Biochemist: The target is an ANTAR domain-containing protein from Streptomyces. Where is the site?

Structural biologist: Mostly on helices, plus a short loop. The structures and the effects of each change are all computed, not measured.

Biochemist: The target sequence is: MRYAPAHQVTPPHEEQRLLRTALSAGDAALLEEVVELRARNEQLGQALASRAEIDQARGMLMALAPCSSDRAWELLVDVSQHCNIKLRDVAAALVATTEDQMLPQPIGRELRQALRHFQATGRG

The starting antibody Fv, numbered sequentially along each chain, is: VH: QVQLQQSGPELVRPGASVKMSCKASGYSDDEFFFHWVKQRPGQALEWIGMIDDEYGFTTLNQKFRGKATLNVDKSSNTAYMQLSSLTSEDSAVYYCARYENGIFYWGQGTTLTVSS VL: DIQMTQSPASLSASVGETVTITCRASENIRKYLTWYQQKQGKSPQLLVYNANKLAEGVPSRFSGSGSGTQFSLKINSLQPEDFGGYFCQHSNVLPLTFGGGTKLEVK

This is the structural model for those sequences.
């Protein structure tokens, strides 16, 4: 409810409530902005956490191939695109192998193929 | 389902820079790659590079290092490519493409004409 | 970089004929080859992906075959709308590269 109609007859306590509601409408706009900003902040935090896990996966590939950081990134991209699995999920699966988790077959198959191509071209 | 709308044609002088855009709409996912491709008449298409919209990682074709700069604005779901130090060799149609489910979805292209 | 050699560069054929276009990769690209049709002034249109999978809405007269380094696009019983440009693209590793294209013209 936006506004108190000019010709409305209102008891004194209800009029005070409507005025508080109008002030709350202004506060509601500010609160909506705060809620949106907090949601954006949380999304950025989640993106940072996912990026950290992707960087962990890159570090693992740099050591295991071995290869450069740029090349490790390209390997993750190749696997993600060929498997149609999001980059963060490929990275998470790779990192999970440090906790004795099995690498899912589509990811493992594509990673082995990508590594073989990389070694055949002498980049390794 | 995914639709890519690219900015309009550009006519520029040699030595200038140009920035073109590619706005994605339709199905929205929080991770995907924007690719950029150059097409000159009578020549094979050339992959310029890619950028992810979530993490800001870019990969450029070695041939375009120093020529192309890729950026993305996630809030508007728009990828940008800037081309610098333009020459007549840069006259081409430039496509953006989005990779999803094993398939590239292409924008309509932006024509760049570099004329002295 | 993987070089994609496409042949022929130009092809003349009549409506009703069957034509074949080939792409050869300089290295093994497994099945990661895509065929596009491109009409003049238009963006590429997907025909076949992963070497032999027909894209949704593409007529069954189109087919792709091959793996490794040799790939073909076959168009059976050409229709008037099939004349135009065709090219291949690999996506095995970065950078992505494209065949030089084939211009299919009416005889």
């Amino acid at each position: 409810m936006r506004y108190a109609p000019a010709h409305q007859v209102t008891p004194p306590h209800e009029e005070q409530r409507l005025l508080r509601t109008a002030l709350s409408a202004g506060d509601a706009a500010l609160l909506e902005e705060v809620v949106e900003l907090r949601a954006r902040n949380e999304q950025l935090g989640q993106a940072l956490a996912s990026r950290a896990e992707i960087d962990q996966a890159r570090g693992m590939l740099m050591a295991l191939a071995p290869c450069s950081s740029d090349r490790a990134w390209e390997l993750l991209v190749d696997v993600s695109q060929h498997c149609n699995i999001k980059l963060r999920d490929v990275a998470a699966a790779l990192v999970a192998t440090t906790e004795d988790q099995m690498l899912p077959q589509p990811i493992g198959r594509e990673l082995r193929q990508a590594l073989r191509h990389f070694q055949a071209t002498g980049r390794g | 389902q995914v639709q890519l709308q690219q900015s309009g044609p550009e006519l520029v002088r040699p030595g200038a820079s140009v920035k073109m855009s590619c706005k994605a709409s339709g199905y929205s996912d929080d991770e995907f790659f924007f690719h950029w491709v150059k097409q000159r008449p009578g020549q094979a298409l050339e992959w310029i590079g890619m950028i992810d919209d979530e993490y800001g990682f870019t990969t450029l074709n070695q041939k375009f290092r120093g020529k192309a700069t890729l950026n993305v604005d996630k809030s508007s779901n728009t990828a940008y490519m800037q081309l610098s130090s333009l020459t007549s060799e840069d006259s081409a149609v430039y496509y953006c493409a989005r990779y999803e489910n094993g398939i590239f979805y292409w924008g309509q292209g932006t024509t760049l004409t570099v004329s002295s | 970089d993987i070089q994609m050699t496409q042949s022929p560069a130009s092809l003349s054929a009549s409506v009703g004929e069957t034509v074949t276009i080939t792409c050869r990769a300089s290295e093994n690209i497994r099945k990661y080859l895509t065929w596009y049709q491109q009409k003049q002034g238009k963006s590429p249109q997907l025909l076949v992906y992963n070497a032999n999978k027909l894209a949704e809405g593409v007529p069954s007269r189109f087919s792709g075959s091959g793996s490794g380094t040799q790939f073909s696009l076959k168009i059976n019983s050409l229709q008037p709308e099939d004349f135009g440009g065709y090219f291949c693209q690999h996506s095995n590793v970065l950078p992505l590269t494209f065949g030089g294209g084939t211009k299919l013209e009416v005889k």

What do heavy-chain D30N and light-chain V93S do to binding?

Structural biologist: They are predicted to enhance it, and both enter the parent sequence. Heavy-chain position 30 gives up a salt bridge with target R88 and just grazes target N84. Light-chain position 93 stops packing on target H117. These losses don't explain the gain, though heavy-chain Y55 adds a hydrogen bond to target S50.

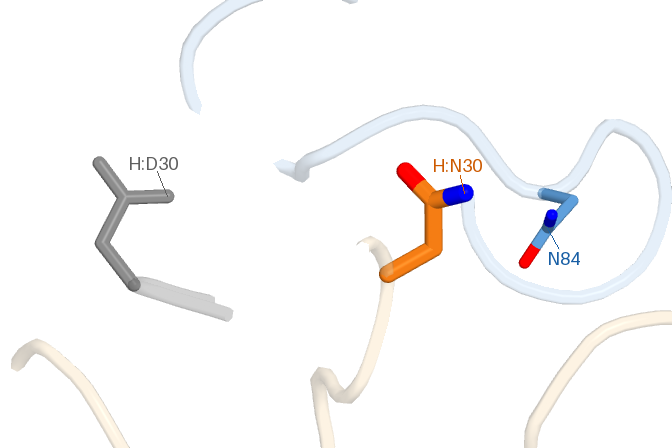
Heavy-chain D30N near target N84, with the old side chain gray, the new orange and the target blue. In every panel, a dashed line is a polar contact in that particular model; the text goes by what most predictions agree on, which may be fewer bonds.

Biochemist: Are heavy-chain Y55M and Y99Q with light-chain N92T likely to strengthen binding?

Structural biologist: No, they probably weaken it greatly. In the parent, Y55 lies against target A47, R51 and I54, Y99 against target Q81, and N92 hydrogen-bonds to target H117. The variant has no reliable pose, so I can't apportion blame.

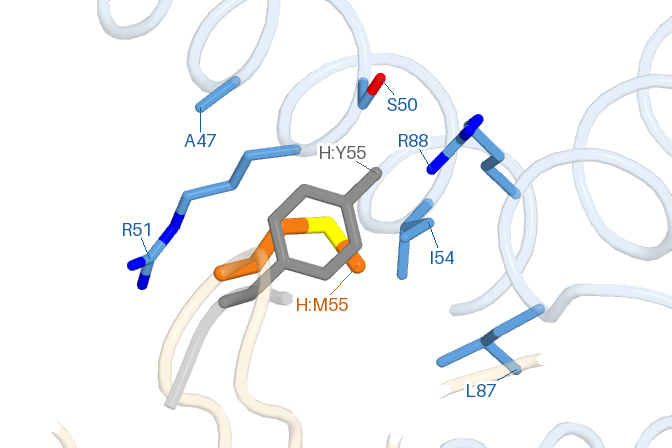
Heavy-chain Y55M with target A47, S50, R51 and I54.

Biochemist: Do heavy-chain F32Y and N101L with light-chain R30G weaken or strengthen the grip?

Structural biologist: They weaken the predicted grip severely. The parent's F32 packs on target I85 and K86, N101 touches target N84, and R30 pairs with target E110. Glycine cannot keep that salt bridge, but the new pose is too uncertain to say more.

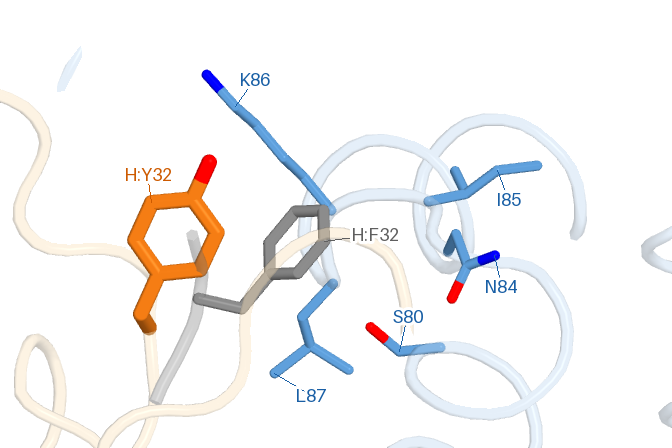
Heavy-chain F32Y beside target N84, I85, K86 and L87.

Biochemist: Your verdict on heavy-chain F57H with light-chain Y32S?

Structural biologist: Unfavourable; predicted binding goes down. Histidine hydrogen-bonds to target W73 but loses phenylalanine's packing on target R51. Serine seems too short to replace tyrosine, which rests on target H82 and hydrogen-bonds to target E110.

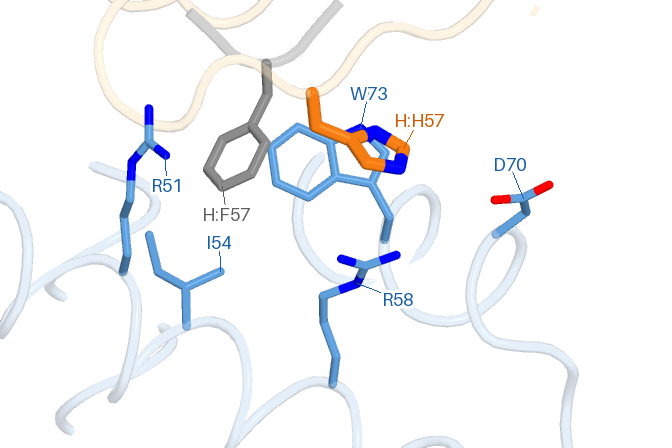
Heavy-chain F57H with target R51 and W73.

Biochemist: What do heavy-chain F32E and light-chain N92L and L96Y do?

Structural biologist: They enhance modelled binding, and all three join the parent. Glutamate keeps the packing on target K86 and adds hydrogen bonds to target S80 and the L87 backbone, which phenylalanine's ring cannot offer. L92 packs on target H117 instead of hydrogen-bonding to it, and its backbone bonds to target H82. Y96 only brushes target Q81. The credit can't be divided.

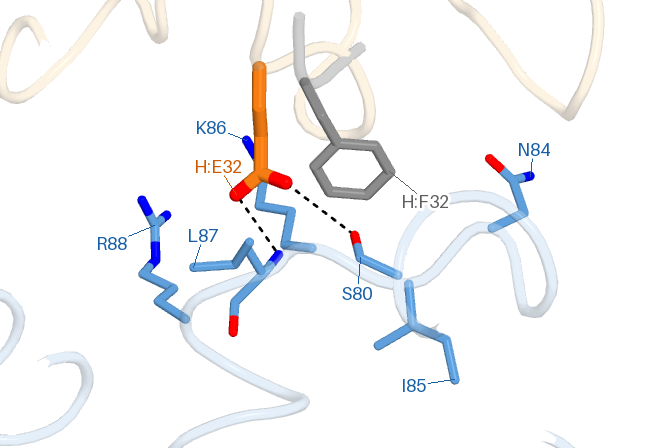
Heavy-chain F32E with target S80, K86 and L87.

Biochemist: Are heavy-chain Y55H, T59I and N101H likely to strengthen binding?

Structural biologist: No, probably neutral, so the parent stays. H55 preserves tyrosine's contacts, and H101 preserves asparagine's hydrogen bonds to target N84. I59 trades a hydrogen bond to target W73 for wider packing across W73, E74 and V77.

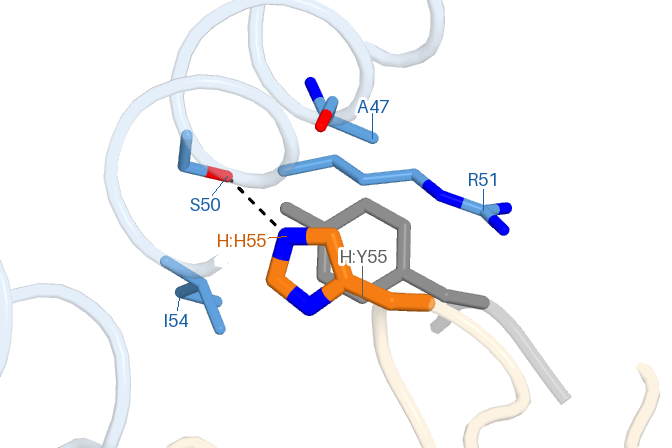
Heavy-chain Y55H against target A47, S50, R51 and I54.

Biochemist: Do heavy-chain F57M and light-chain S91L loosen or tighten the grip?

Structural biologist: Neither; the predicted grip is essentially unchanged, and they aren't kept. Methionine loses target R51 but still covers W73. Light-chain position 91 bonds to target H82 through its backbone, which leucine supplies just as serine does.

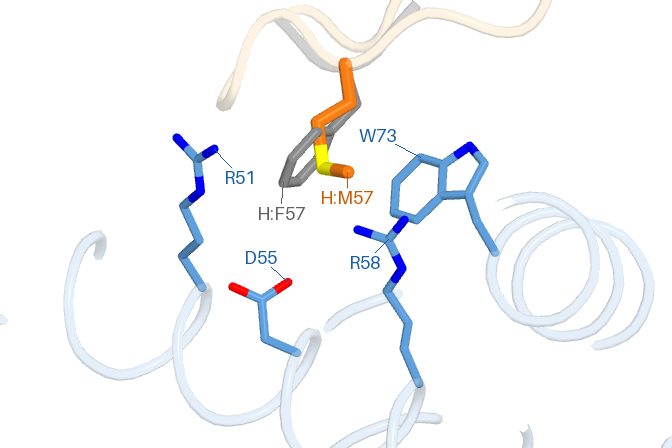
Heavy-chain F57M near target R51 and W73.

Biochemist: How would you judge heavy-chain D29Q and Y55I with light-chain R30K?

Structural biologist: Very unfavourable; computed binding falls sharply. Q29 retains the backbone bond to target K86, but I55 loses target I54 and S50. Lysine, though still positive, drops the salt bridge to target E110, perhaps lacking arginine's reach.

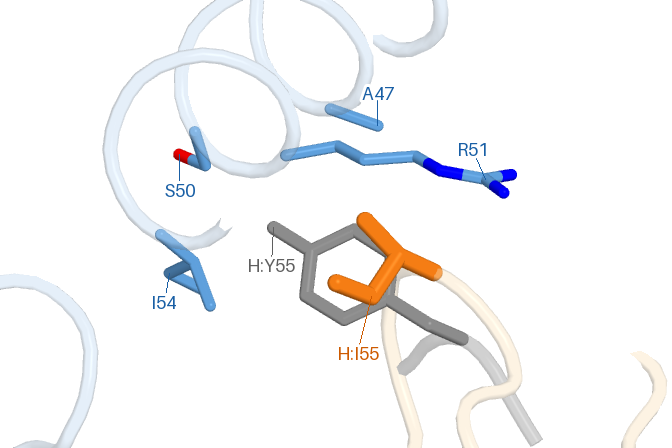
Heavy-chain Y55I with target A47, S50, R51 and I54.

Biochemist: What do heavy-chain Y55L and E100V with light-chain Y32Q do?

Structural biologist: They impair predicted binding. Leucine also misses target I54 and S50, suggesting that a flat, polar ring fits this helix face better. Glutamine gives up tyrosine's bond to target E110 and most of its contact with H82. Heavy-chain position 100 hardly meets the target either way.

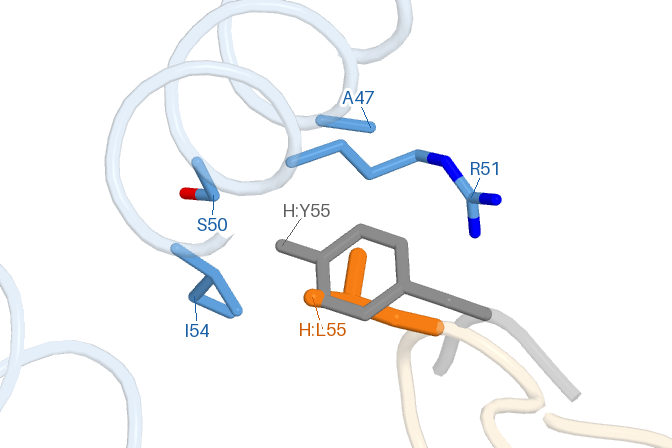
Heavy-chain Y55L with target A47, S50, R51 and I54.

Biochemist: Are light-chain Y32V and L92G likely to strengthen binding?

Structural biologist: No, they probably weaken it drastically, and no dependable pose emerges. Both parent residues contact target H82, and L92 also covers H117, so shrinking them together may leave those histidines unsupported.

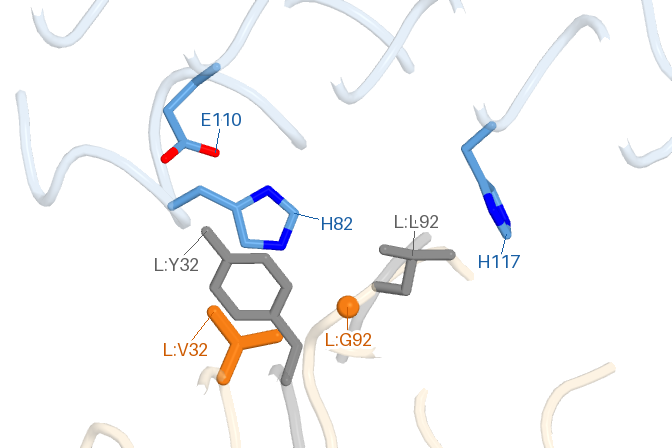
Light-chain L92G and Y32V near target H82, E110 and H117.

Biochemist: How do heavy-chain E31F and F33M with light-chain S93V affect the grip?

Structural biologist: They weaken it in the prediction. F31 finds new packing on target I54, W73 and L87, and V93 regains target H117. However, M33 loses target V77, and heavy-chain Y55 slips off target A47 and S50. The added hydrophobic contact apparently doesn't compensate.

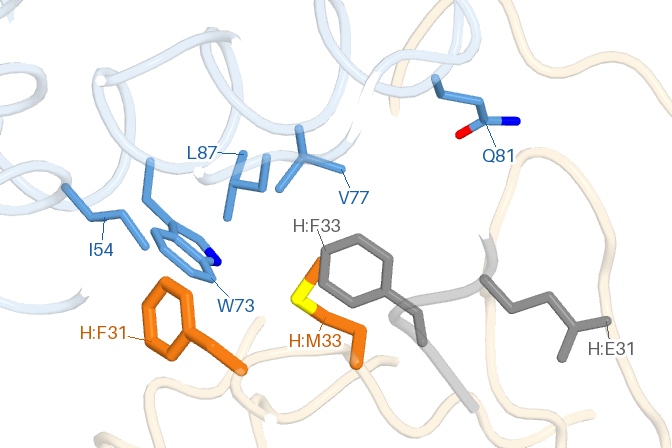
Heavy-chain F33M and E31F with target I54, W73, V77 and L87.

Biochemist: Your verdict on heavy-chain Y99L and G102M with light-chain S91L?

Structural biologist: Favourable; predicted binding goes up, and the parent takes all three. Methionine packs on target Q81 and H82, where glycine makes no steady contact. L99 keeps tyrosine's packing on Q81, and L91 keeps the backbone bond to H82. Filling that space plausibly helps, though G102M never appears alone.

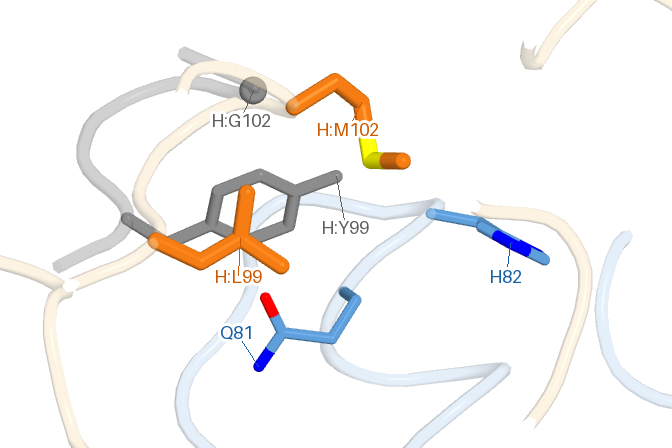
Heavy-chain G102M and Y99L with target Q81 and H82.

Biochemist: What do heavy-chain E32Q and L99I with light-chain L92I do?

Structural biologist: They leave expected binding about the same, so the parent stands. Glutamine reproduces glutamate's contacts, suggesting that hydrogen bonding matters more than charge there. I92 mimics leucine, while I99 eases away from target Q81.

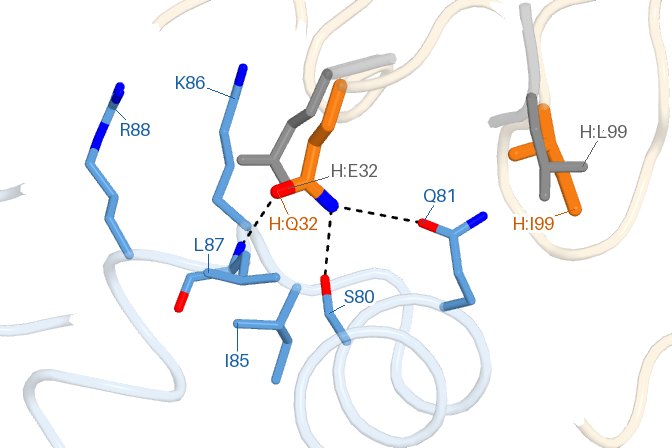
Heavy-chain E32Q and L99I with target S80, Q81, K86 and L87.

Biochemist: Are heavy-chain D29N and light-chain R30Q and L94S likely to strengthen binding?

Structural biologist: No, they probably weaken it. N29 loses target K86, and Q30 loses the salt bridge to target E110. S94 leaves target E74 and V77 for backbone bonds with Q81 and H82. The whole pose shifts, so these may not be local effects.

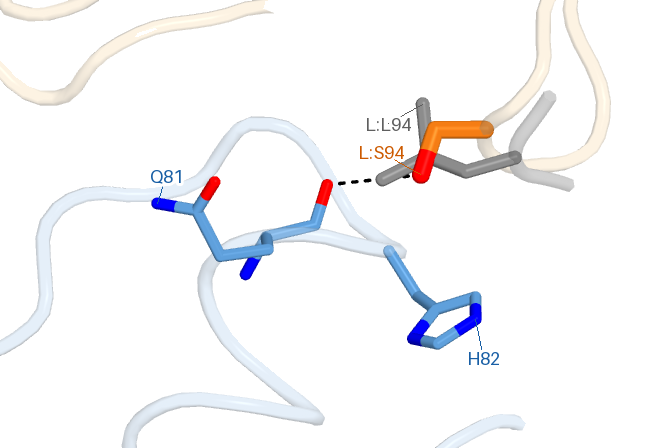
Light-chain L94S with target Q81 and H82.

Biochemist: Do heavy-chain T59I and light-chain S93G and Y96L weaken or strengthen the grip?

Structural biologist: They weaken the modelled grip. Isoleucine again replaces the hydrogen bond to target W73 with packing. The light-chain changes remove only faint contacts with target H117 and Q81, but heavy-chain E32 also loses target S80 and K86, which may contribute.

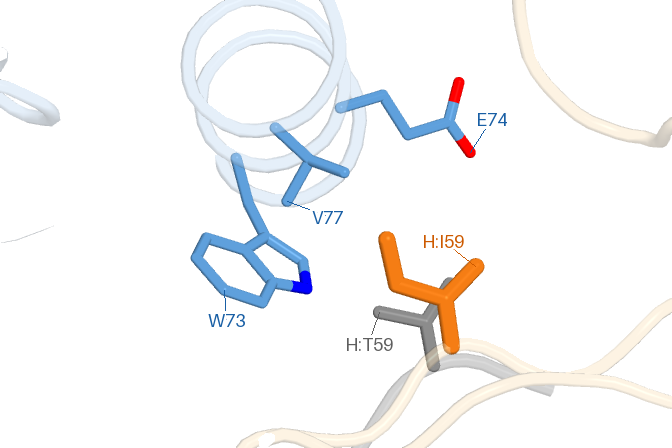
Heavy-chain T59I with target W73, E74 and V77.

Biochemist: Which design is best overall?

Structural biologist: The one with heavy-chain D30N, F32E, Y99L and G102M and light-chain S91L, N92L, V93S and L96Y. It is predicted to bind far better than the start, with a confidently modelled interface.

Its sequence is: VH: QVQLQQSGPELVRPGASVKMSCKASGYSDNEEFFHWVKQRPGQALEWIGMIDDEYGFTTLNQKFRGKATLNVDKSSNTAYMQLSSLTSEDSAVYYCARLENMIFYWGQGTTLTVSS VL: DIQMTQSPASLSASVGETVTITCRASENIRKYLTWYQQKQGKSPQLLVYNANKLAEGVPSRFSGSGSGTQFSLKINSLQPEDFGGYFCQHLLSLPYTFGGGTKLEVK

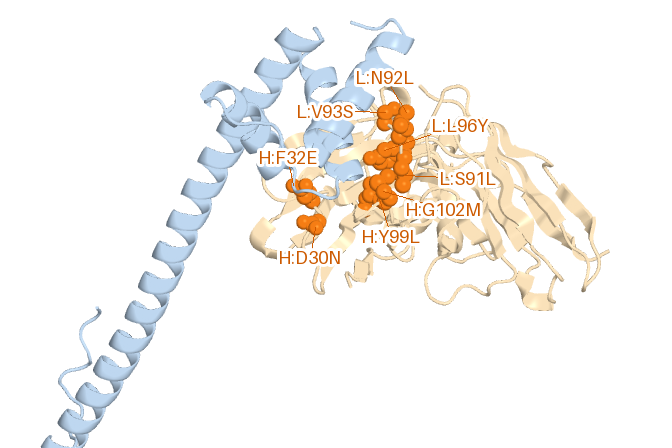
The final complex, with the target pale blue, the binder pale orange and the changed side chains as orange spheres.

Biochemist: What does this target want from a binder?

Structural biologist: With the caveat that the changes come in groups, the predictions favor tyrosine or histidine at heavy-chain 55 against target A47 through I54, and glutamate or glutamine at heavy-chain 32 for target S80 and the L87 backbone. They favor hydrophobic cover for target W73 and V77 from heavy-chain F33 and F57 and light-chain L94, and for target Q81 and H82 from heavy-chain L99 and M102.

The light chain also does best with arginine at 30 for target E110, tyrosine at 32 against target H82, and leucine or isoleucine at 92 over target H117. Avoid non-aromatic residues at heavy-chain 55, shrinking light-chain 32 or 92, and replacing light-chain R30, even with lysine.